How do you grip a surface that mixes greasy side chains and prolines with exposed backbone and a few charges? A binder has to cover the nonpolar parts closely, and any polar group it buries needs a partner to replace the water it loses. That is the problem posed by this site on an HTH marR-type domain-containing protein from Actinomycetes, and the binder here is a nanobody (VHH).

Target sequence: MTPTTPGTRSKSDLDLADTLGHELVRLVRLVNRAKSQVSKQGPDGIERAAYAILFCLIHVGPQRTSKLAEFLHSEISTISRQSSSLVQHGLVERLADPEDGRACLLAPTAEGLRVFEENRKQRNQWLAEVLGDWSDDDRKTLNSLFHRLNDDLEKTSPQFADPASASKAKGA

Starting nanobody: QLQLVESGGGLVQAGGSLRLSCTASGSALMMGWFRQGPGKEREFVAVIFVNVGVAYYVDSVKGRFTISRDNAKNTLYLQMNSLKSEDTAVYYCAARKPGGSEFDYWGKGTRVTVSS

The predicted pose of the binder on its target:
């Protein structure tokens, strides 16, 4: 078994990549369609797009707005506006950075964490229904393959690396 | 593989105090305490973002329980004051690494019994 030579890919490798690429584009379109079909503001008056900041903070921990902008691939002005809305609604708070007291971190509040957990439970119920006819083995295989793909993307494409990993790599 | 070892459980009278400890074998983004009472589902008690010390509590323990961390010893604490019989449970230390959405690492638990 010869290893694949970088820089030259077989036609069958490219055909498989095309098939996967189509499914990834379709998945992104389906996710984006779900986000655009939700009203700009939910029942709580918060722009739906702003919840990405809250979920990111829970996922990677308290962060500065500049790092959130990097991670979410958004303009700092957009992150600043959306985070201010989350603060006004009590889902996020501003804290002094313990490593640099002149800087400000955003962190979820207890209410923000509760809202995240409620959304996570609802998403999990929805996913369980979508995959309801799948075997346990197929569900586990899907999860492991997504995990592996995400790891490979973060390793080989620095634009996908999370802010914590990118910051650690720079500090070395 | 992150390993978590709890200690400090025991029998205590209502109104008393107890301090739980959890030693971690490595780093985590978030750590916390969950509990499971007899015949009940496991429930959130307190969690903390380890690097900045921001803590969160279930309403029933606010003002009575305090979560804290000694980063030098890689040890999580839960100070439990004004204990009530409904606090009787097995208490589990749990941890979540960056990038995860679930608490995937759990200790074996330590039993707390509050007698009236």
């Amino acid at each position: 078994m010869t290893p694949t030579t970088p820089g030259t890919r077989s036609k069958s490798d490219l055909d498989l990549a095309d098939t996967l690429g189509h499914e990834l584009v379709r998945l992104v379109r389906l996710v984006n369609r779900a986000k655009s079909q939700v009203s700009k503001q939910g029942p709580d008056g918060i722009e739906r797009a702003a919840y990405a900041i809250l979920f990111c903070l829970i996922h990677v921990g308290p962060q500065r707005t500049s790092k959130l902008a990097e991670f979410l691939h958004s303009e700092i002005s957009t992150i600043s506006r959306q985070s201010s809305s989350l603060v006004q609604h009590g889902l996020v708070e501003r804290l002094a950075d313990p490593e640099d007291g002149r800087a400000c971190l955003l962190a979820p509040t207890a209410e923000g964490l509760r809202v995240f957990e409620e959304n996570r439970k609802q998403r999990n119920q929805w996913l369980a229904e979508v995959l309801g006819d799948w075997s346990d083995d197929d569900r586990k295989t899907l999860n492991s393959l997504f995990h592996r793909l995400n790891d490979d993307l973060e390793k080989t494409s620095p634009q996908f690396a999370d802010p914590a990993s990118a910051s650690k790599a720079k500090g070395a | 593989q992150l390993q978590l070892v709890e200690s400090g459980g025991g029998l205590v009278q209502a109104g008393g105090s107890l301090r739980l400890s959890c030693t971690a074998s490595g780093s985590a983004l978030m750590m916390g305490w969950f509990r499971q009472g007899p015949g009940k589902e496991r429930e959130f008690v307190a969690v903390i973002f380890v690097n900045v010390g921001v803590a969160y509590y279930v309403d029933s323990v606010k003002g009575r329980f305090t979560i804290s961390r000694d980063n030098a010893k890689n040890t999580l604490y839960l100070q439990m004051n004004s204990l009530k019989s409904e606090d009787t449970a097995v208490y589990y230390c749990a941890a979540r690494k960056p990038g995860g959405s679930e608490f995937d690492y759990w200790g074996k638990g330590t039993r707390v019994t509050v007698s009236s």

The structures and binding changes all come from a computational model's assessment of each variant, and none is measured. Numbering runs sequentially along each chain, without an antibody scheme.

At the start, the nanobody's L29, F49 and V52 lie against the target's V60 to P62 stretch, V54 meets target L95, and Y56 rests along target P108 to A110 and L113. The nanobody's R96 and G99 hydrogen bond to the backbone of target I58 and H59, respectively, and its E102 pairs with target R120. Each trial makes one swap in the working design, meaning the best one so far.

Trial 1 is G99P, at a glycine that makes a backbone-to-backbone hydrogen bond with target H59. The way I read the prediction, G99P is a gain for binding, and it joins the working design. The hydrogen bond goes, as proline has no amide hydrogen, but P99 now rests on target D162, and the nanobody's neighboring P98 reaches target A164. The new packing, perhaps with a stiffer loop, seems to outweigh the lost bond.

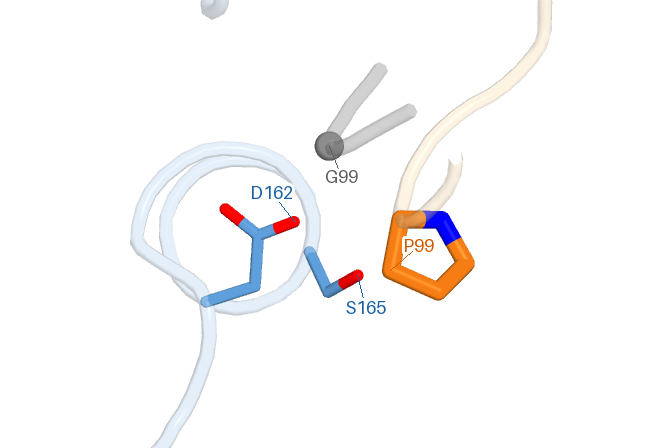
G99P near target D162 and S165, with the old binder laid onto the new pose, the old side chain in gray, the new one in orange and target residues in blue. Each close-up shows one of several predicted models, with close polar atoms joined by dashes; the text follows the consensus of the predictions, so the two can differ.

Trial 2 changes S101, which only grazes target H59. Consider S101Q, which in the model tends to leave binding alone, so the working design keeps serine. The glutamine both hydrogen bonds to H59 and lies against it. Possibly the cost of ordering and desolvating a flexible polar side chain cancels what those contacts earn.

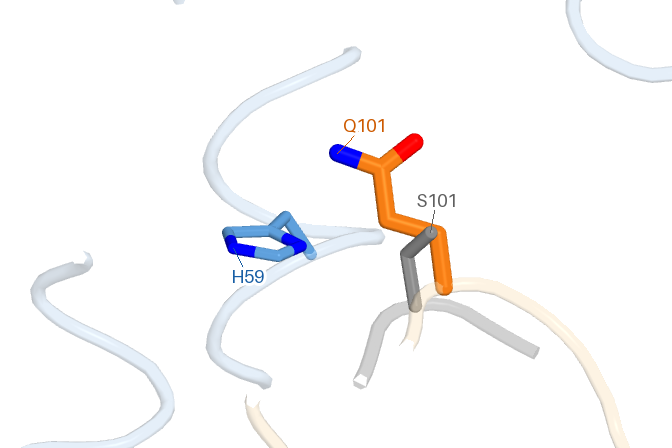
S101Q beside target H59.

Trial 3 is L29I, where the leucine leans on target V60. Carrying L29I, the nanobody is predicted to be a weaker binder than the working design, and the swap is dropped. Isoleucine still touches V60, and the nanobody's M30 even picks up target L113, so the contacts don't explain the loss. Branching closer to the backbone may fit less comfortably here.

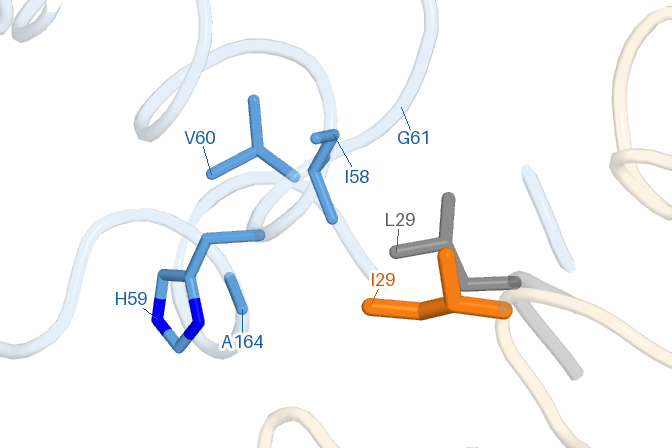
L29I with target I58, H59, V60, G61 and A164.

Trial 4 is R96L. In the working design, this arginine hydrogen bonds to the backbone of target I58 and H59 and lies against H59. When R96L is modeled, the complex is strongly destabilized, so arginine stays. The model cannot place the variant reliably, which leaves no new contacts to read. Backbone carbonyls near the end of a helix often have room for a hydrogen bond donor, and leucine's inability to supply one is a plausible cause.

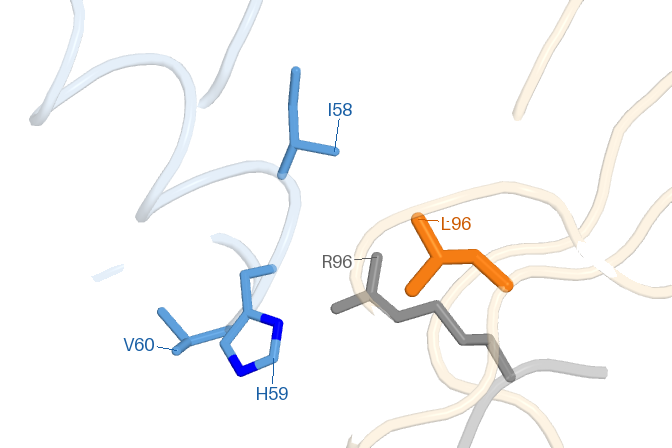
R96L with target I58, H59 and V60.

Trial 5 is V52L, at a valine that sits against two target prolines, P62 and P98. Compared with the working design, the variant's predicted binding is judged far worse, and valine is retained. No trustworthy bound arrangement emerges. Since both side chains are hydrophobic, I suspect shape: rigid proline rings may leave little room for leucine's extra reach.

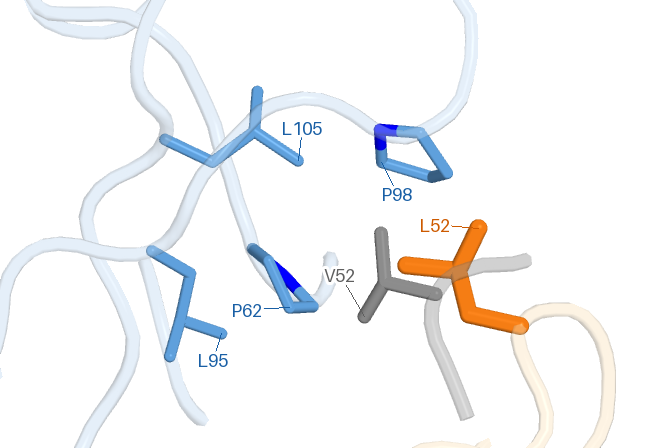
V52L among target P62, L95, P98 and L105.

Trial 6, R96V, returns to the arginine that bonds to the backbone of target I58 and H59. As I see it, R96V is a large predicted loss for binding, and it is set aside. The model is again unsure how the nanobody sits. Valine is shorter than leucine and just as unable to donate a side-chain hydrogen bond, which fits the same explanation.

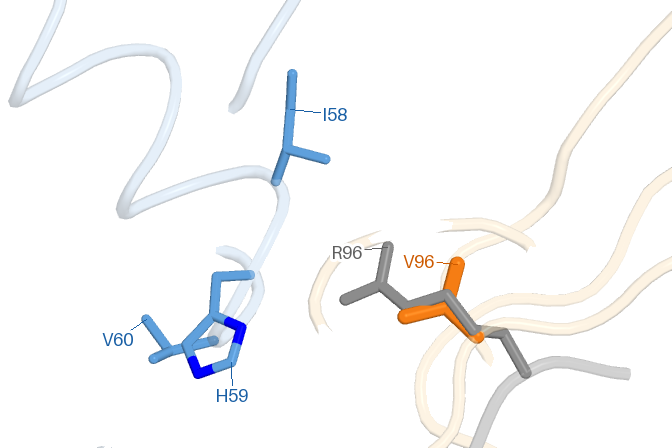
R96V with target I58, H59 and V60.

Trial 7 concerns F49, whose ring covers target G61, P62 and P108. Consider F49Y, which is expected to worsen binding greatly and is not kept. The variant has no dependable docked position, so the reason is a guess. Tyrosine adds only a hydroxyl, but in a snug nonpolar spot that group could clash or end up buried without a partner.

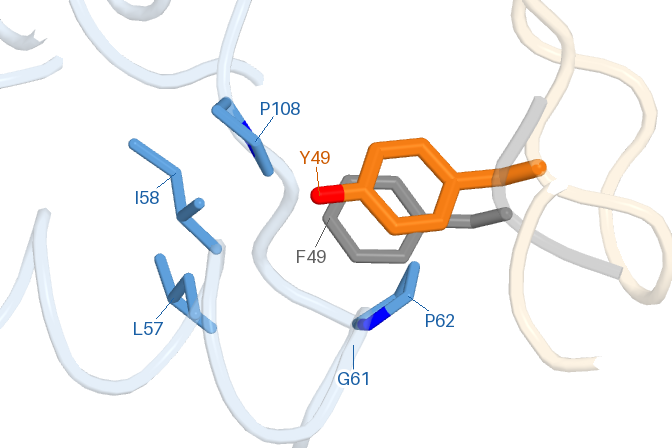
F49Y with target L57, I58, G61, P62 and P108.

Trial 8 is S101Y, at the serine that just brushes target H59. With S101Y, the nanobody is probably a stronger binder than the working design, going by the prediction, and the swap is carried forward alongside G99P. Tyrosine hydrogen bonds to H59 and spreads over target I58, H59 and F116. Glutamine also bonds to H59 without any predicted benefit, so the likely difference is the ring's broad, rigid contact with I58 and F116.

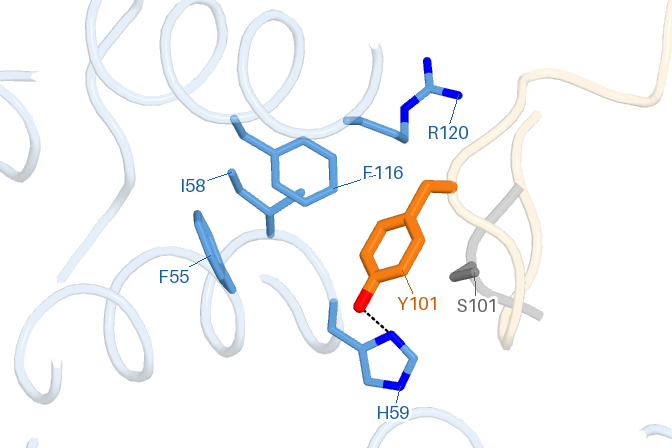
S101Y with target F55, I58, H59, F116 and R120.

Trial 9 is K97L, at a lysine with no consistent contact on the target. When K97L is modeled, the complex is essentially unaffected, and the working design keeps lysine. Leucine finds no lasting contact either. Although it is next door to the nanobody's R96, this side chain apparently lies outside the interface.

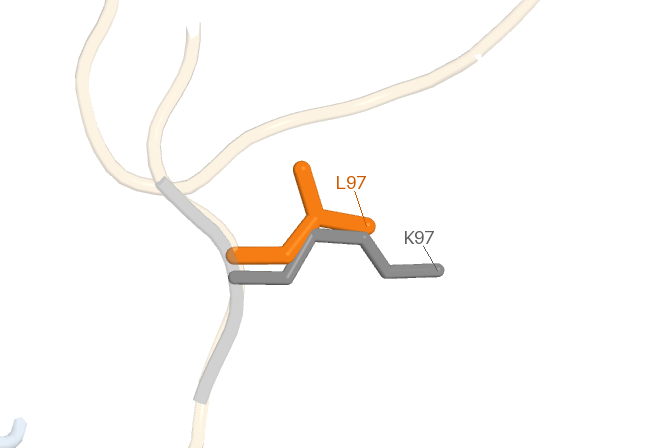
K97L, with no target residue near enough to be drawn.

Trial 10 is E102D, where the glutamate forms a salt bridge with target R120. Set against the working design, the variant's computed binding is judged better, so E102D joins G99P and S101Y. Aspartate makes the same salt bridge, and the contacts alone don't account for the gain. Being one methylene shorter, it may hold the charge in place with less flexibility to give up.

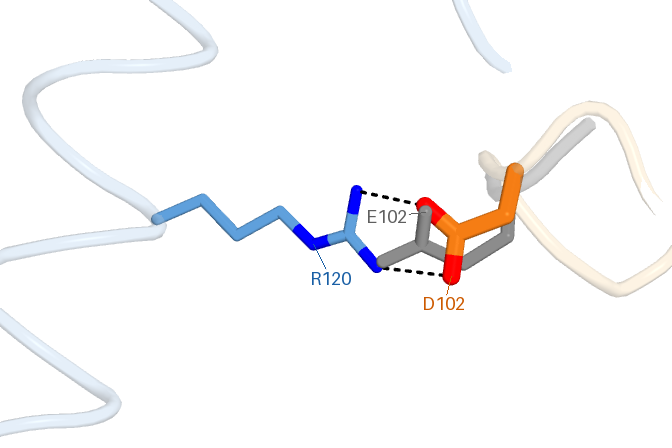
E102D beside target R120.

Trial 11 is Y56Q. The tyrosine hydrogen bonds to the backbone of target P108 and lies across P108, T109, A110 and L113. The way I read the model, Y56Q is a major loss for binding, so tyrosine stays. Glutamine keeps the backbone bond and adds one to target E93, but it no longer reaches L113. Elsewhere, the nanobody's V52, V54 and Y101 lose touch with target L105, A107 and I58, respectively, while its R96 gains packing against target H59. An extra hydrogen bond apparently cannot make up for the lost nonpolar contact.

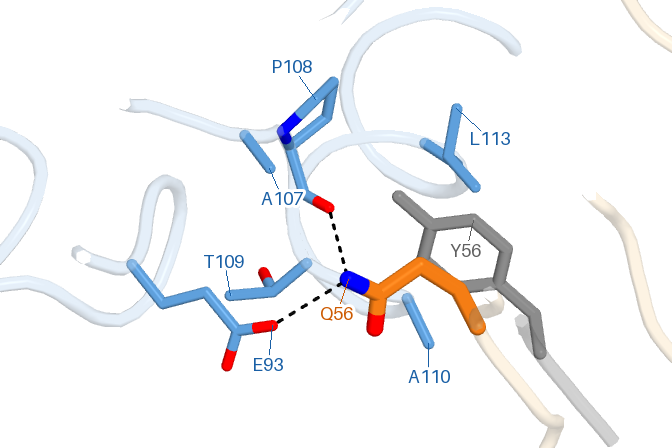
Y56Q with target E93, A107, P108, T109, A110 and L113.

Trial 12 takes up R96, which in the current working design bonds to the backbone of target I58. Consider R96A, which in the prediction worsens binding sharply and is discarded. The model finds no convincing placement for it. Alanine is too small for crowding to be a likely cause, so the common thread with leucine and valine seems to be the loss of arginine's long, charged hydrogen bond donor.

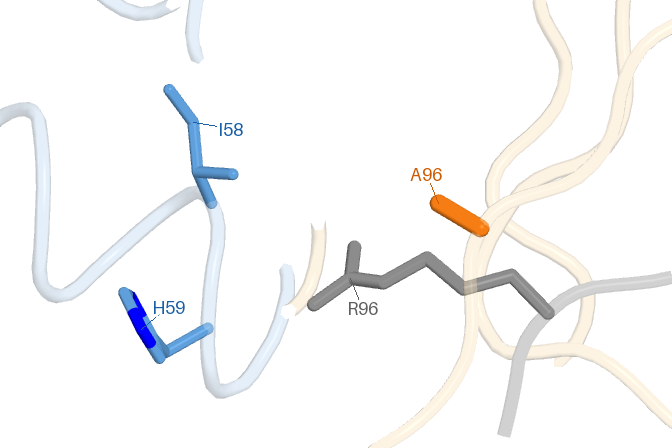
R96A with target I58 and H59.

Trial 13 is Y56F, at the tyrosine that bonds to the target's P108 backbone and covers P108, T109, A110 and L113. Carrying Y56F, the nanobody is expected to be a much weaker binder than the working design, which stays as it is. Phenylalanine touches the same residues but has no hydroxyl for the bond, and the nanobody's V52 and V54 again lose target L105 and A107. Together with Y56Q, this suggests that the position needs both the ring and the hydrogen bond, perhaps to seat its neighbors as well.

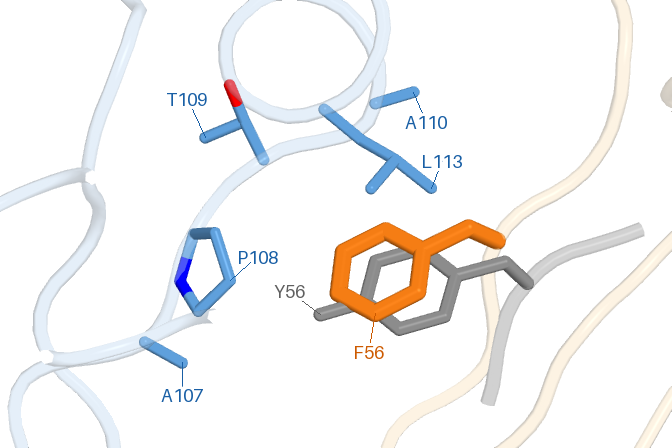
Y56F with target A107, P108, T109, A110 and L113.

Trial 14 is F49R, replacing the ring that sits over target G61, P62 and P108. Modeling F49R gives a severely destabilized complex, and phenylalanine remains. The binding geometry is too uncertain to interpret. A glycine and proline surface offers little to compensate a buried charge, and with F49Y in mind, I infer that this spot tolerates added polarity or length poorly.

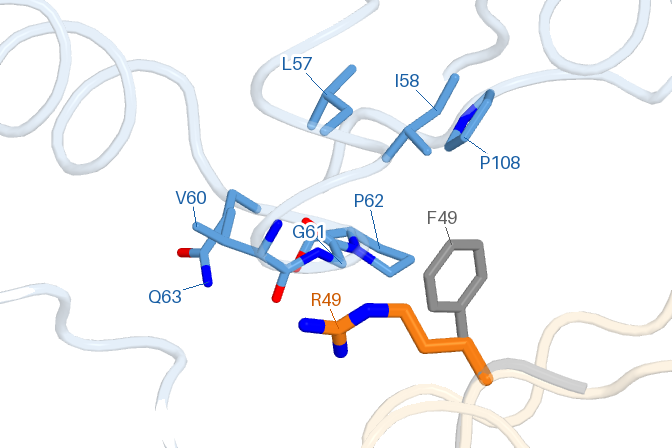
F49R, with the variant laid onto the earlier design's pose, near target L57, I58, V60, G61, P62, Q63 and P108.

Trial 15 is P99Y, at a proline that now only skims target H59 and D162. Weighed against the working design, the variant's predicted binding is judged worse, so proline is kept. Tyrosine does settle against H59, but the nanobody's P98 loses target A164 and its V54 loses target A107. Since proline outperforms both glycine and tyrosine here, its value may lie more in shaping the loop than in its own contacts.

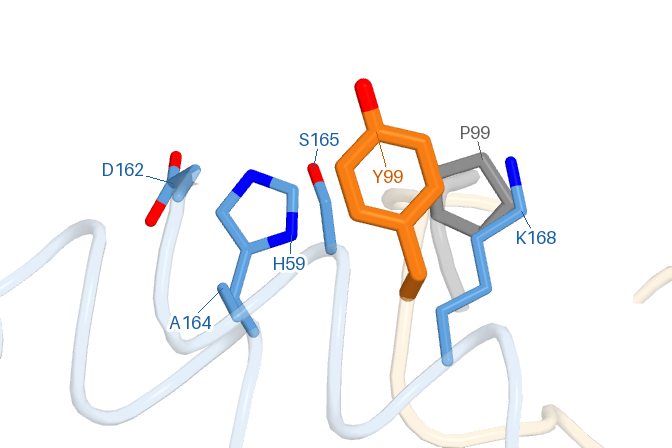
P99Y with target H59, D162, A164, S165 and K168.

The best design overall is G99P/S101Y/E102D. Its predicted binding is far better than that of the starting nanobody, though the model is only moderately confident in the interface.

Final nanobody: QLQLVESGGGLVQAGGSLRLSCTASGSALMMGWFRQGPGKEREFVAVIFVNVGVAYYVDSVKGRFTISRDNAKNTLYLQMNSLKSEDTAVYYCAARKPPGYDFDYWGKGTRVTVSS

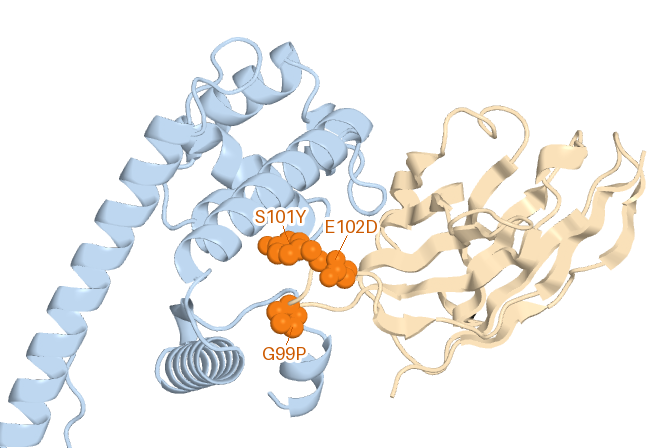
The whole final complex, with the target in pale blue, the nanobody in pale orange and the G99P/S101Y/E102D side chains as orange spheres.

So what does this target want? The predictions favor a closely fitted nonpolar patch pinned by hydrogen bonds to the target's backbone, with binder positions 49, 52, 56 and 96 carrying the interface. That means phenylalanine at 49 over target G61, P62 and P108, and a compact valine at 52 beside target P62. It also means tyrosine at 56, supplying both ring and hydroxyl at target P108, and arginine at 96 reaching the backbone of target I58. Leucine is preferred to isoleucine at 29, while V54 adds packing but is untested.

The predicted gains lie in the loop just after the binder's R96: proline at 99, tyrosine at 101 to cover target I58, H59 and F116, and aspartate at 102 facing target R120. Position 97 looks indifferent, on the evidence of one swap. The predictions argue against longer or more polar side chains at 49, extra bulk at 52, giving up either the ring or the hydroxyl at 56, and aliphatic replacements at 96. They also give little reason to chase a new hydrogen bond unless good nonpolar packing comes with it.